# A nanobody against a head-tail adaptor protein

The starting design is a nanobody that lies across the strands of a head-tail adaptor protein and reaches a neighboring helix. All structures and effects described here come from computation, with no experiment behind them.

Target: MKIAPLNQRVLFKKRVITQDDIGNETSQFTNLFSRWASVNQANSDEIFEVGQTKRKLQLIVTLRYDSEVASLDTTNTQLIFQGKSFNILSIDHVFFEKKMVKCRVEEEP

Starting nanobody: QVQLVESGGALVQPGGSLRLSCAASGFIFRLNYMRWYRQAPGKEREWVAGMLSGGLYISYEDSVKGRFTISRDDARNTVYLQMNSLKPEDTAVYYCNVLIDEEYWGQGTQVTVSS

Predicted complex (target, then binder):
């Protein structure tokens, strides 16, 4: 069996914009849920083409199928891994024999 | 000390309605994403719905969309689950949940949908 172990912890956070009593907007992140996952660098050769700079790390985060993750609206949602914030580029709700979900994520500067 | 106390569980007939409540204390309620889960006998606990204050983010599991409505009263530190068009498959112990430094759970309230 060639399943990568789900031994890394990831946290999903939602960015919320609120207003104080005088109308100032503030932004903060609220925890949604956390999960065990396998975290791998996205295909390293896909990051670079002639003339491009190395600016952003992309990861593939694989976790067990979970209806909460599958129902996630990713607008203003971040994934936190090892203290670093990542934008969620896509969620693939693929149900293979192993019943996994794959999230492609990109590091924020 | 975080506390979550569910109430409102009952025996109802299929097609009936029921409203659950979860009273919360020990944390800043309005800043946190509140969730409902349920666990049927012999099954894993499954997520049902979640809500941030002011409706800024509301999410439902597919099988309950259109039938269940999550709501909250931040002044009373209470989250609700209005359950309509109940089916035998909705029979479970219902729990509320919050993730702060760790996950906190209530003791649960039993919902039984049976003729």
């Amino acid at each position: 069996m060639k399943i990568a172990p789900l031994n890394q912890r990831v946290l999903f956070k939602k960015r919320v914009i609120t207003q104080d009593d005088i109308g100032n907007e503030t932004s903060q992140f609220t925890n949604l849920f956390s999960r065990w996952a396998s975290v791998n660098q996205a295909n390293s050769d896909e990051i670079f083409e002639v003339g491009q700079t190395k600016r952003k790390l992309q990861l593939i985060v694989t976790l067990r199928y979970d209806s909460e993750v599958a129902s996630l609206d990713t607008t203003n949602t971040q994934l936190i891994f090892q203290g670093k914030s990542f934008n969620i580029l896509s969620i693939d709700h693929v149900f293979f024999e192993k019943k996994m979900v794959k999230c492609r994520v990109e590091e924020e500067p | 000390q975080v506390q979550l106390v569910e109430s409102g569980g009952a025996l109802v007939q299929p097609g009936g309605s029921l409203r659950l409540s979860c009273a919360a204390s020990g944390f800043i309620f309005r800043l946190n994403y509140m969730r409902w889960y349920r666990q049927a006998p012999g099954k894993e606990r499954e997520w049902v719905a979640g809500m941030l204050s002011g409706g800024l983010y509301i999410s439902y599991e597919d099988s309950v969309k259109g039938r269940f409505t999550i709501s909250r009263d931040d002044a009373r530190n209470t989250v609700y689950l209005q359950m309509n068009s109940l089916k035998p498959e909705d029979t479970a112990v219902y729990y509320c949940n919050v993730l702060i430094d760790e996950e906190y759970w209530g003791q649960g309230t039993q919902v039984t949908v049976s003729s």

Numbering is sequential along each chain, not by an antibody scheme.

On the strands, the binder's CDR1 residue Tyr33 rests on target Leu32. In CDR2, Leu52 covers target Lys14 and Thr30, Leu56 covers Val16, and Tyr57 lies against Lys14, Leu32 and Asp73. In CDR3, Leu99 meets target Asn31 and Phe33, while the Ile100 backbone hydrogen-bonds to Asn31. At the helix, binder Arg35 forms a salt bridge with target Glu68, beside the framework residues Tyr37 and Trp47.

Each trial makes replacements in the parent, the best design so far, and is compared with it.

## CDR2 and its neighbors on the strands

What does Tyr57Phe + Leu99Phe do? The pair is predicted to destabilize the complex strongly, and no reliable pose emerges. Position 57 gives up its hydroxyl, in a residue that hydrogen-bonded to the target's Asp73 backbone, while position 99 brings a bulky ring to where leucine met Asn31 and Phe33. This trial alone cannot tell which change matters.

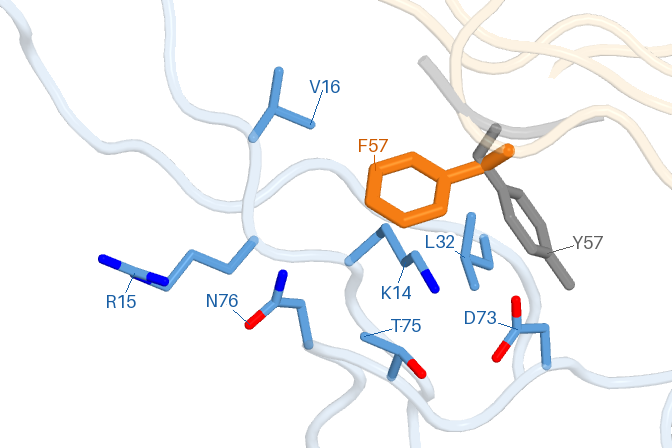
Tyr57Phe near target Lys14, Leu32 and Asp73, with the variant laid onto the parent's pose, the old side chain gray, the new one orange and target residues blue. Only one of the repeated predictions is pictured each time, with dashes for its possible hydrogen bonds; the discussion ignores those that don't recur across predictions.

How does Asn32Tyr + Ser53Gly + Leu56Arg fare? A large destabilization is predicted, with the binder's placement uncertain. Binder Asn32 only grazed target Thr30, and Ser53 had no lasting contact. Arginine puts a charge where Leu56 covered Val16, and glycine may loosen the loop, but either explanation is an inference.

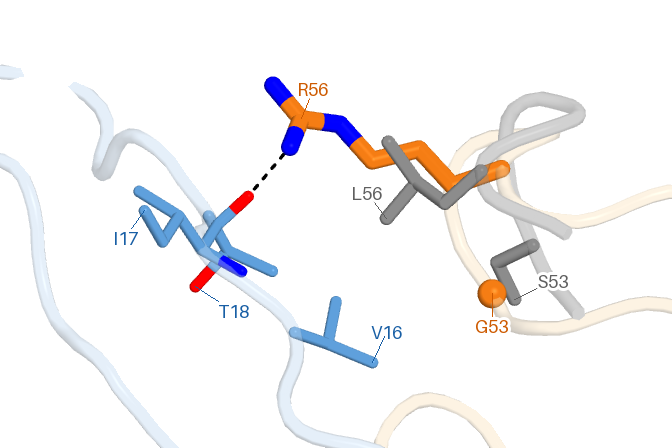
Leu56Arg and Ser53Gly with target Val16, Ile17 and Thr18.

And Leu31Asn + Leu56Phe + Tyr57His? This is predicted to destabilize the complex. Binder Asn31 just brushes target Thr30, and Phe56 extends from Val16 to Thr18. His57, however, keeps only Lys14, losing Leu32 and Asp73. The smaller, more polar ring probably covers this patch less well.

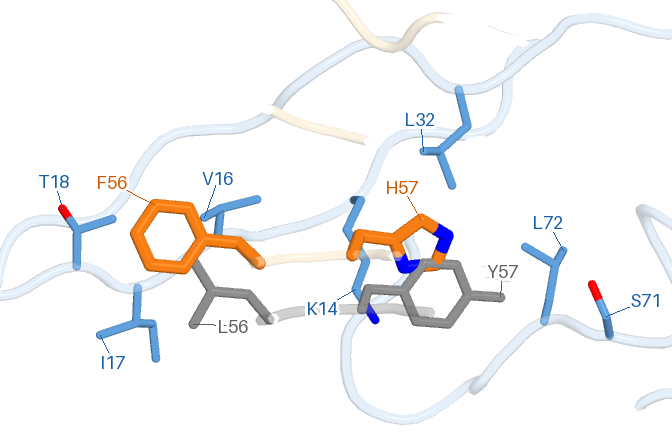
Tyr57His and Leu56Phe with target Lys14, Val16, Thr18 and Leu32.

## The surface around target Leu32

What follows from Tyr33Trp + Tyr57Arg + Ser59Glu? The predicted destabilization is severe, and the model cannot place the binder with confidence. Both tyrosines that lay on target Leu32 change, one to a larger ring and one to a charged chain. Glu59 also adds an acid near the helix, where target Glu68 might repel it.

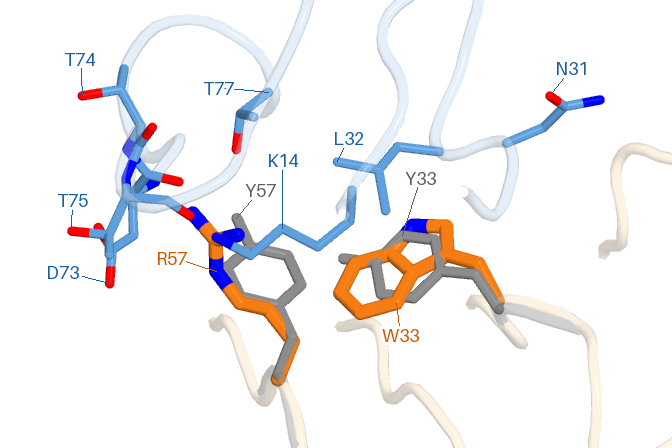
Tyr57Arg and Tyr33Trp near target Lys14, Leu32 and Asp73, overlaid on the parent's pose.

What about Tyr33Leu + Arg35Asp? It is predicted to destabilize the complex greatly, leaving no dependable pose. Binder Arg35 sat close to the target's own Arg35, an unfavorable pairing that aspartate would relieve. But it also paired with Glu68, which would now face another acid, and target Leu32 loses a ring as well.

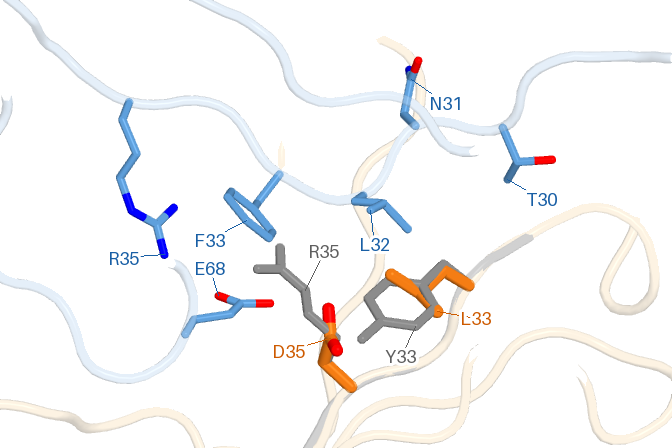
Tyr33Leu and Arg35Asp near target Leu32, Arg35 and Glu68, overlaid on the parent's pose.

Where does Leu31Arg + Tyr57Ser lead? It leads to a large predicted loss of stability and an unsettled pose. Binder Leu31 hardly touched target Gln28 and Thr30, whereas Tyr57 spanned Lys14, Leu32 and Asp73. Serine is probably too short to cover that surface.

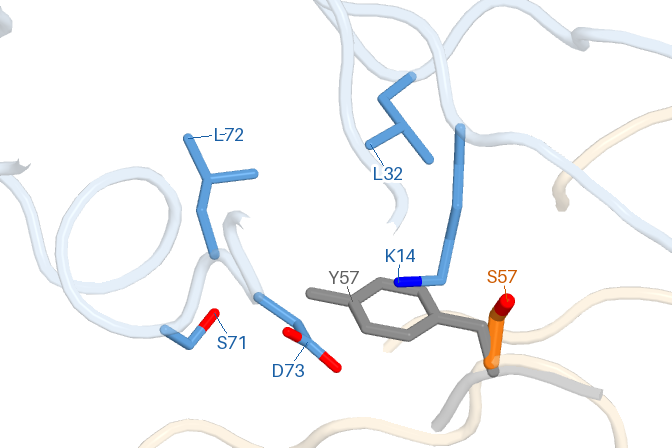
Tyr57Ser with target Lys14, Leu32 and Asp73.

What is the effect of Leu31Ser + Tyr33Phe? The complex is predicted to be much less stable, with no clear docking position. The parent's contacts explain little here, since Leu31 was peripheral and phenylalanine keeps the ring that lay on target Leu32. The hydroxyl at 33 or the nonpolar bulk at 31 may matter more than those contacts suggest.

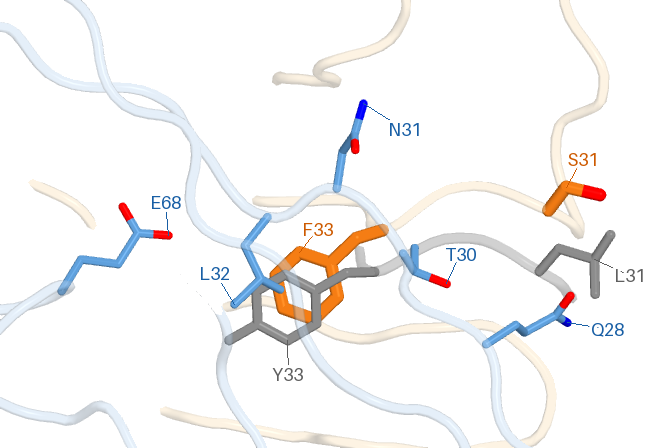
Tyr33Phe and Leu31Ser with target Thr30, Leu32 and Glu68.

How does Leu31Ile + Tyr57Phe + Ser59Thr compare? It is predicted to stabilize the complex strongly and becomes the parent. Phe57 loses target Asp73 but keeps Lys14 and Leu32 and adds Phe33, Ser71 and Leu72, a largely nonpolar pocket that suits a plain ring. Thr59 rests against Glu68, where serine only skimmed Ser71, and the Ile31 backbone hydrogen-bonds to Thr30.

The surroundings shift too. Binder Tyr33 gains a hydrogen bond to target Glu68 as Tyr37 loses its own. Binder Leu52 reaches Val16, the Tyr60 backbone bonds to Ser67, and Trp47 leaves Ser71. No single replacement can take the credit, but the first trial's result evidently did not rule out phenylalanine at 57.

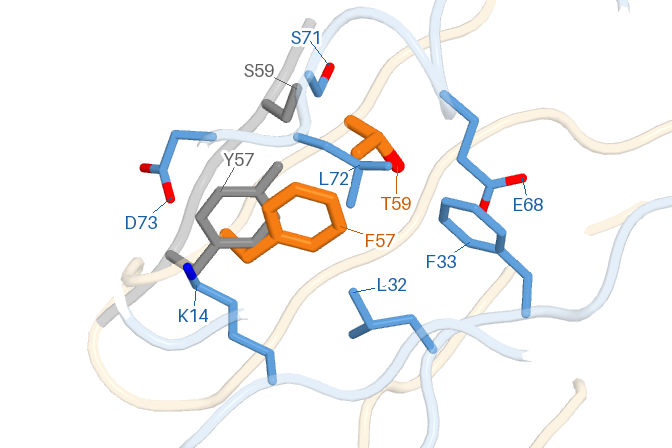
Tyr57Phe and Ser59Thr with target Leu32, Phe33, Glu68, Ser71 and Leu72.

## The loops along the target's strands

What happens with Ile31Thr + Leu99Phe? Strong destabilization is predicted, and the pose becomes doubtful. Threonine keeps isoleucine's branching but adds polarity beside target Thr30. Both variants carrying Phe99 have fared badly, which suggests that the ring crowds target Asn31 and Phe33, although it is never tested alone.

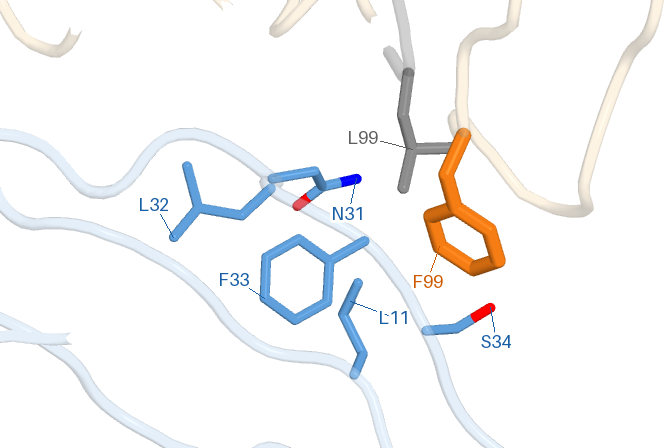
Leu99Phe with target Leu11, Asn31 and Phe33.

And Ser53Phe + Phe57Thr? This is predicted to destabilize the complex sharply, with no trustworthy arrangement of the chains. Threonine is unlikely to fill the pocket between target Lys14, Leu32 and Leu72 as Phe57 did. The new ring at 53 goes to a position that had no steady contact.

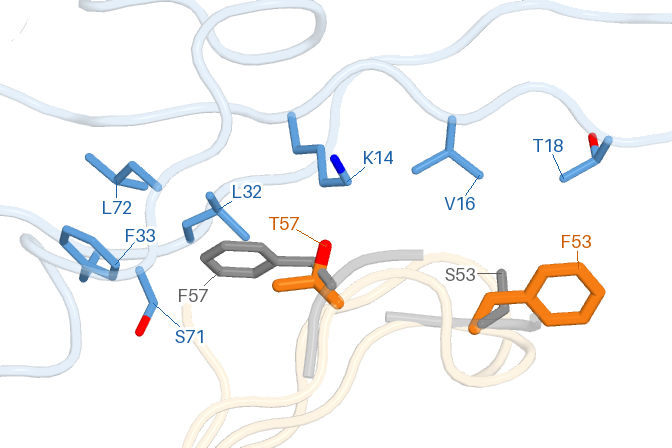
Phe57Thr and Ser53Phe with target Lys14, Val16, Leu32 and Leu72.

What does Ile31Asn + Leu52His bring? It brings a large predicted destabilization. His52 keeps target Val16 and Thr30 and adds a hydrogen bond to Thr30, but leaves Lys14. Binder Asn31 loses the backbone bond to Thr30. Binder Arg35 gains contact with target Phe33, while Phe57 withdraws from Phe33, Ser71 and Leu72. A new hydrogen bond apparently does not repay the lost packing.

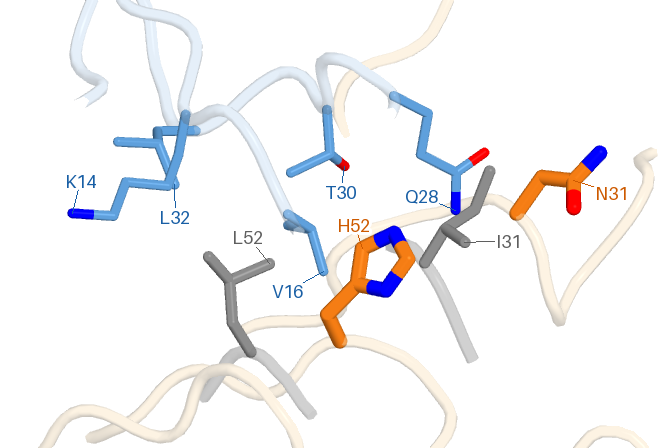
Leu52His and Ile31Asn with target Lys14, Val16 and Thr30.

How about Ile31Phe + Leu52Phe? The complex is predicted to lose much of its stability, and its geometry is unresolved. Both positions stay nonpolar, so shape is the likelier issue. Rigid rings may not fit around target Thr30 and Val16 as the branched chains did.

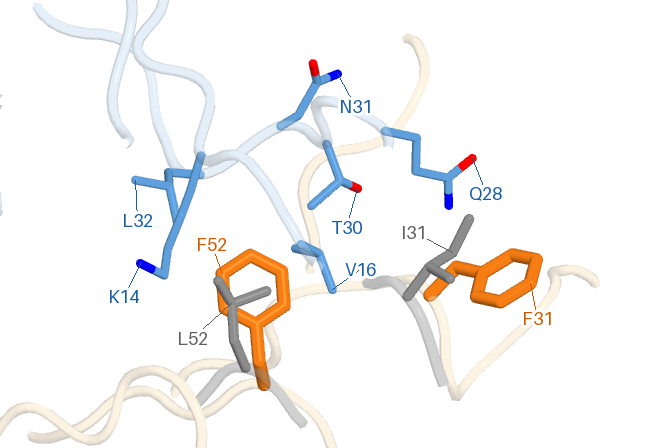
Leu52Phe and Ile31Phe with target Lys14, Val16 and Thr30.

## Between the strands and the helix

What comes of Tyr33Ile + Leu99Ala? Heavy destabilization is predicted, without a credible pose. Isoleucine cannot make the hydrogen bond that Tyr33 gave target Glu68, and alanine offers Asn31 and Phe33 little surface. Both changes probably leave gaps.

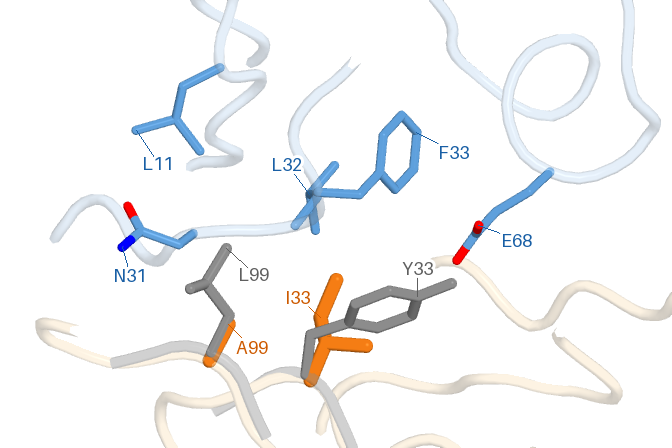
Leu99Ala and Tyr33Ile near target Asn31, Phe33 and Glu68, overlaid on the parent's pose.

What does Asn32Leu + Thr59Lys do? It is predicted to destabilize the complex greatly, and the binder finds no definite position. Lysine might be expected to attract target Glu68, but a long, flexible chain may not fit where compact Thr59 sat. Leucine also removes a polar group near target Thr30, so the cause stays open.

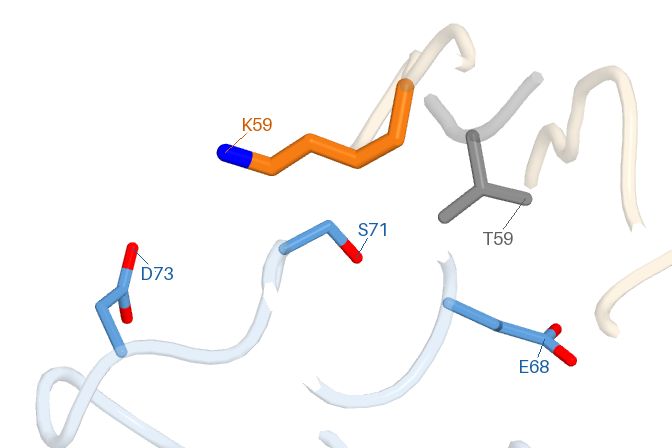
Thr59Lys with target Glu68, Ser71 and Asp73.

And Ile31Leu + Tyr33Asp? The prediction is a far less stable complex of uncertain structure. Leucine restores the starting residue at 31. Aspartate removes the ring from target Leu32 and swaps a hydrogen-bond donor to Glu68 for a like charge, making it the more plausible cause.

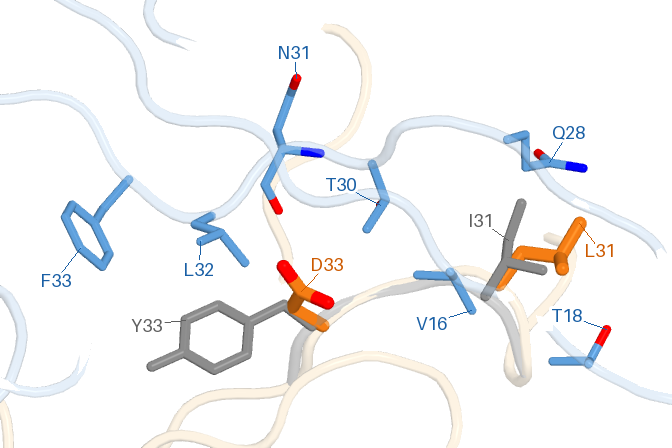
Tyr33Asp and Ile31Leu near target Thr30, Leu32 and Phe33, overlaid on the parent's pose.

How does Arg35Val + Thr59Leu turn out? It is predicted to destabilize the complex strongly, and no convincing pose results. Valine ends the closeness to target Arg35 but also the salt bridge to Glu68, and leucine sets nonpolar bulk beside that acid. Glu68 may be left partly buried with no balancing charge.

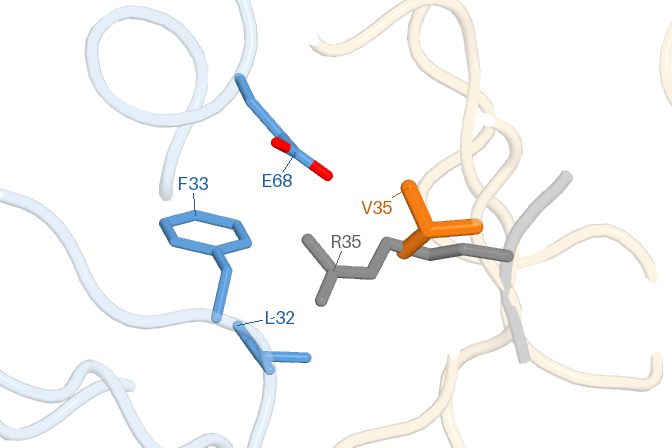
Arg35Val with target Leu32, Phe33 and Glu68.

What of Tyr33Ser + Ser53Asp + Leu99Thr? A steep fall in stability is predicted, with the docking again in doubt. Small polar residues replace those that covered target Leu32, Asn31 and Phe33, and serine is probably too short to reach Glu68. Asp53 adds a charge with no evident partner.

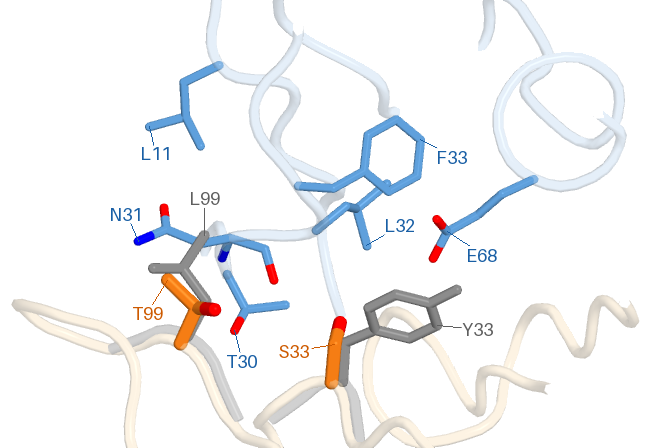
Tyr33Ser and Leu99Thr near target Leu32, Phe33 and Glu68, overlaid on the parent's pose.

## The edges of CDR2 and CDR3

What follows from Leu56Ile + Ile100Leu? The pair is predicted to stabilize the complex and is carried forward. In the parent, Leu56 only grazed target Lys14, while Ile56 lightly touches Arg15 and Val16 as well. Leu100 keeps the backbone hydrogen bond to target Asn31. These small differences do not clearly explain the gain, though altered branching may let the loops settle better.

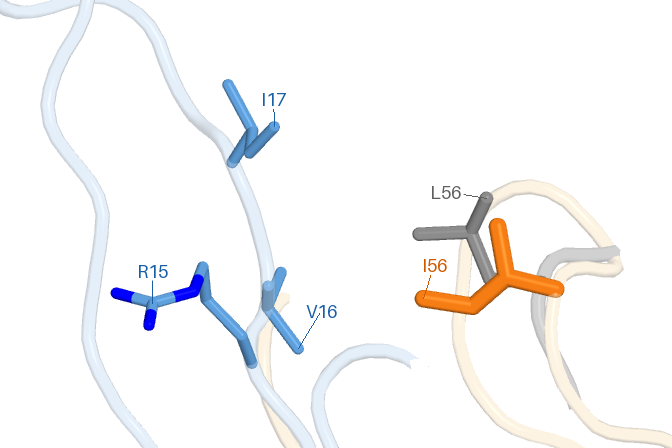
Leu56Ile with target Arg15, Val16 and Ile17.

## What the target asks of a binder

The best design combines Leu31Ile + Leu56Ile + Tyr57Phe + Ser59Thr + Ile100Leu.

Final nanobody: QVQLVESGGALVQPGGSLRLSCAASGFIFRINYMRWYRQAPGKEREWVAGMLSGGIFITYEDSVKGRFTISRDDARNTVYLQMNSLKPEDTAVYYCNVLLDEEYWGQGTQVTVSS

Its complex is predicted to be far more stable than the starting one, with moderate confidence in the interface. In this model, binder Asn32 also hydrogen-bonds to target Thr30, and Trp47 to Glu68.

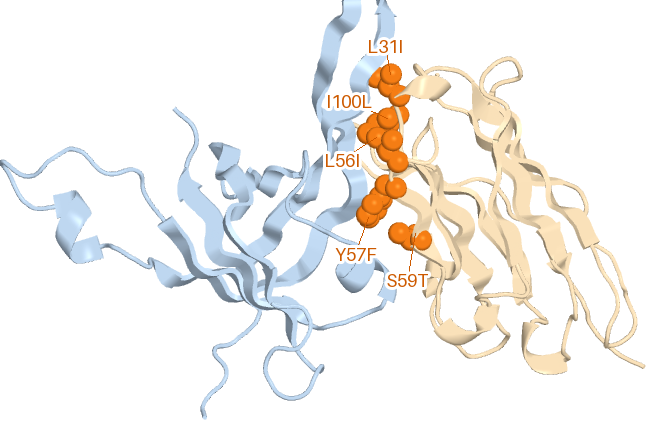
The final complex, with the target pale blue, the binder pale orange and the side chains that differ from the start as orange spheres.

On the strands, the predictions favor closely fitted nonpolar side chains: phenylalanine at binder position 57 in the pocket around target Leu32, leucine at 52 over Lys14, Val16 and Thr30, and leucine at 99 against Asn31 and Phe33. At the edges they favor Ile31, Ile56 and Leu100, with the backbones of 31 and 100 bonding to target Thr30 and Asn31.

At the helix, they favor partners for target Glu68: a positive charge at binder position 35, a compact threonine at 59, the framework's Trp47, and tyrosine at 33, whose ring covers Leu32 while its hydroxyl can reach the acid.

They disfavor small or charged residues at 33 and 57, loss of binder Arg35, acids near Glu68, long chains at 59, rings at 52 and 99, and polar residues at 31. Because every trial combines replacements, these preferences are inferred from combinations and are not established for any position alone.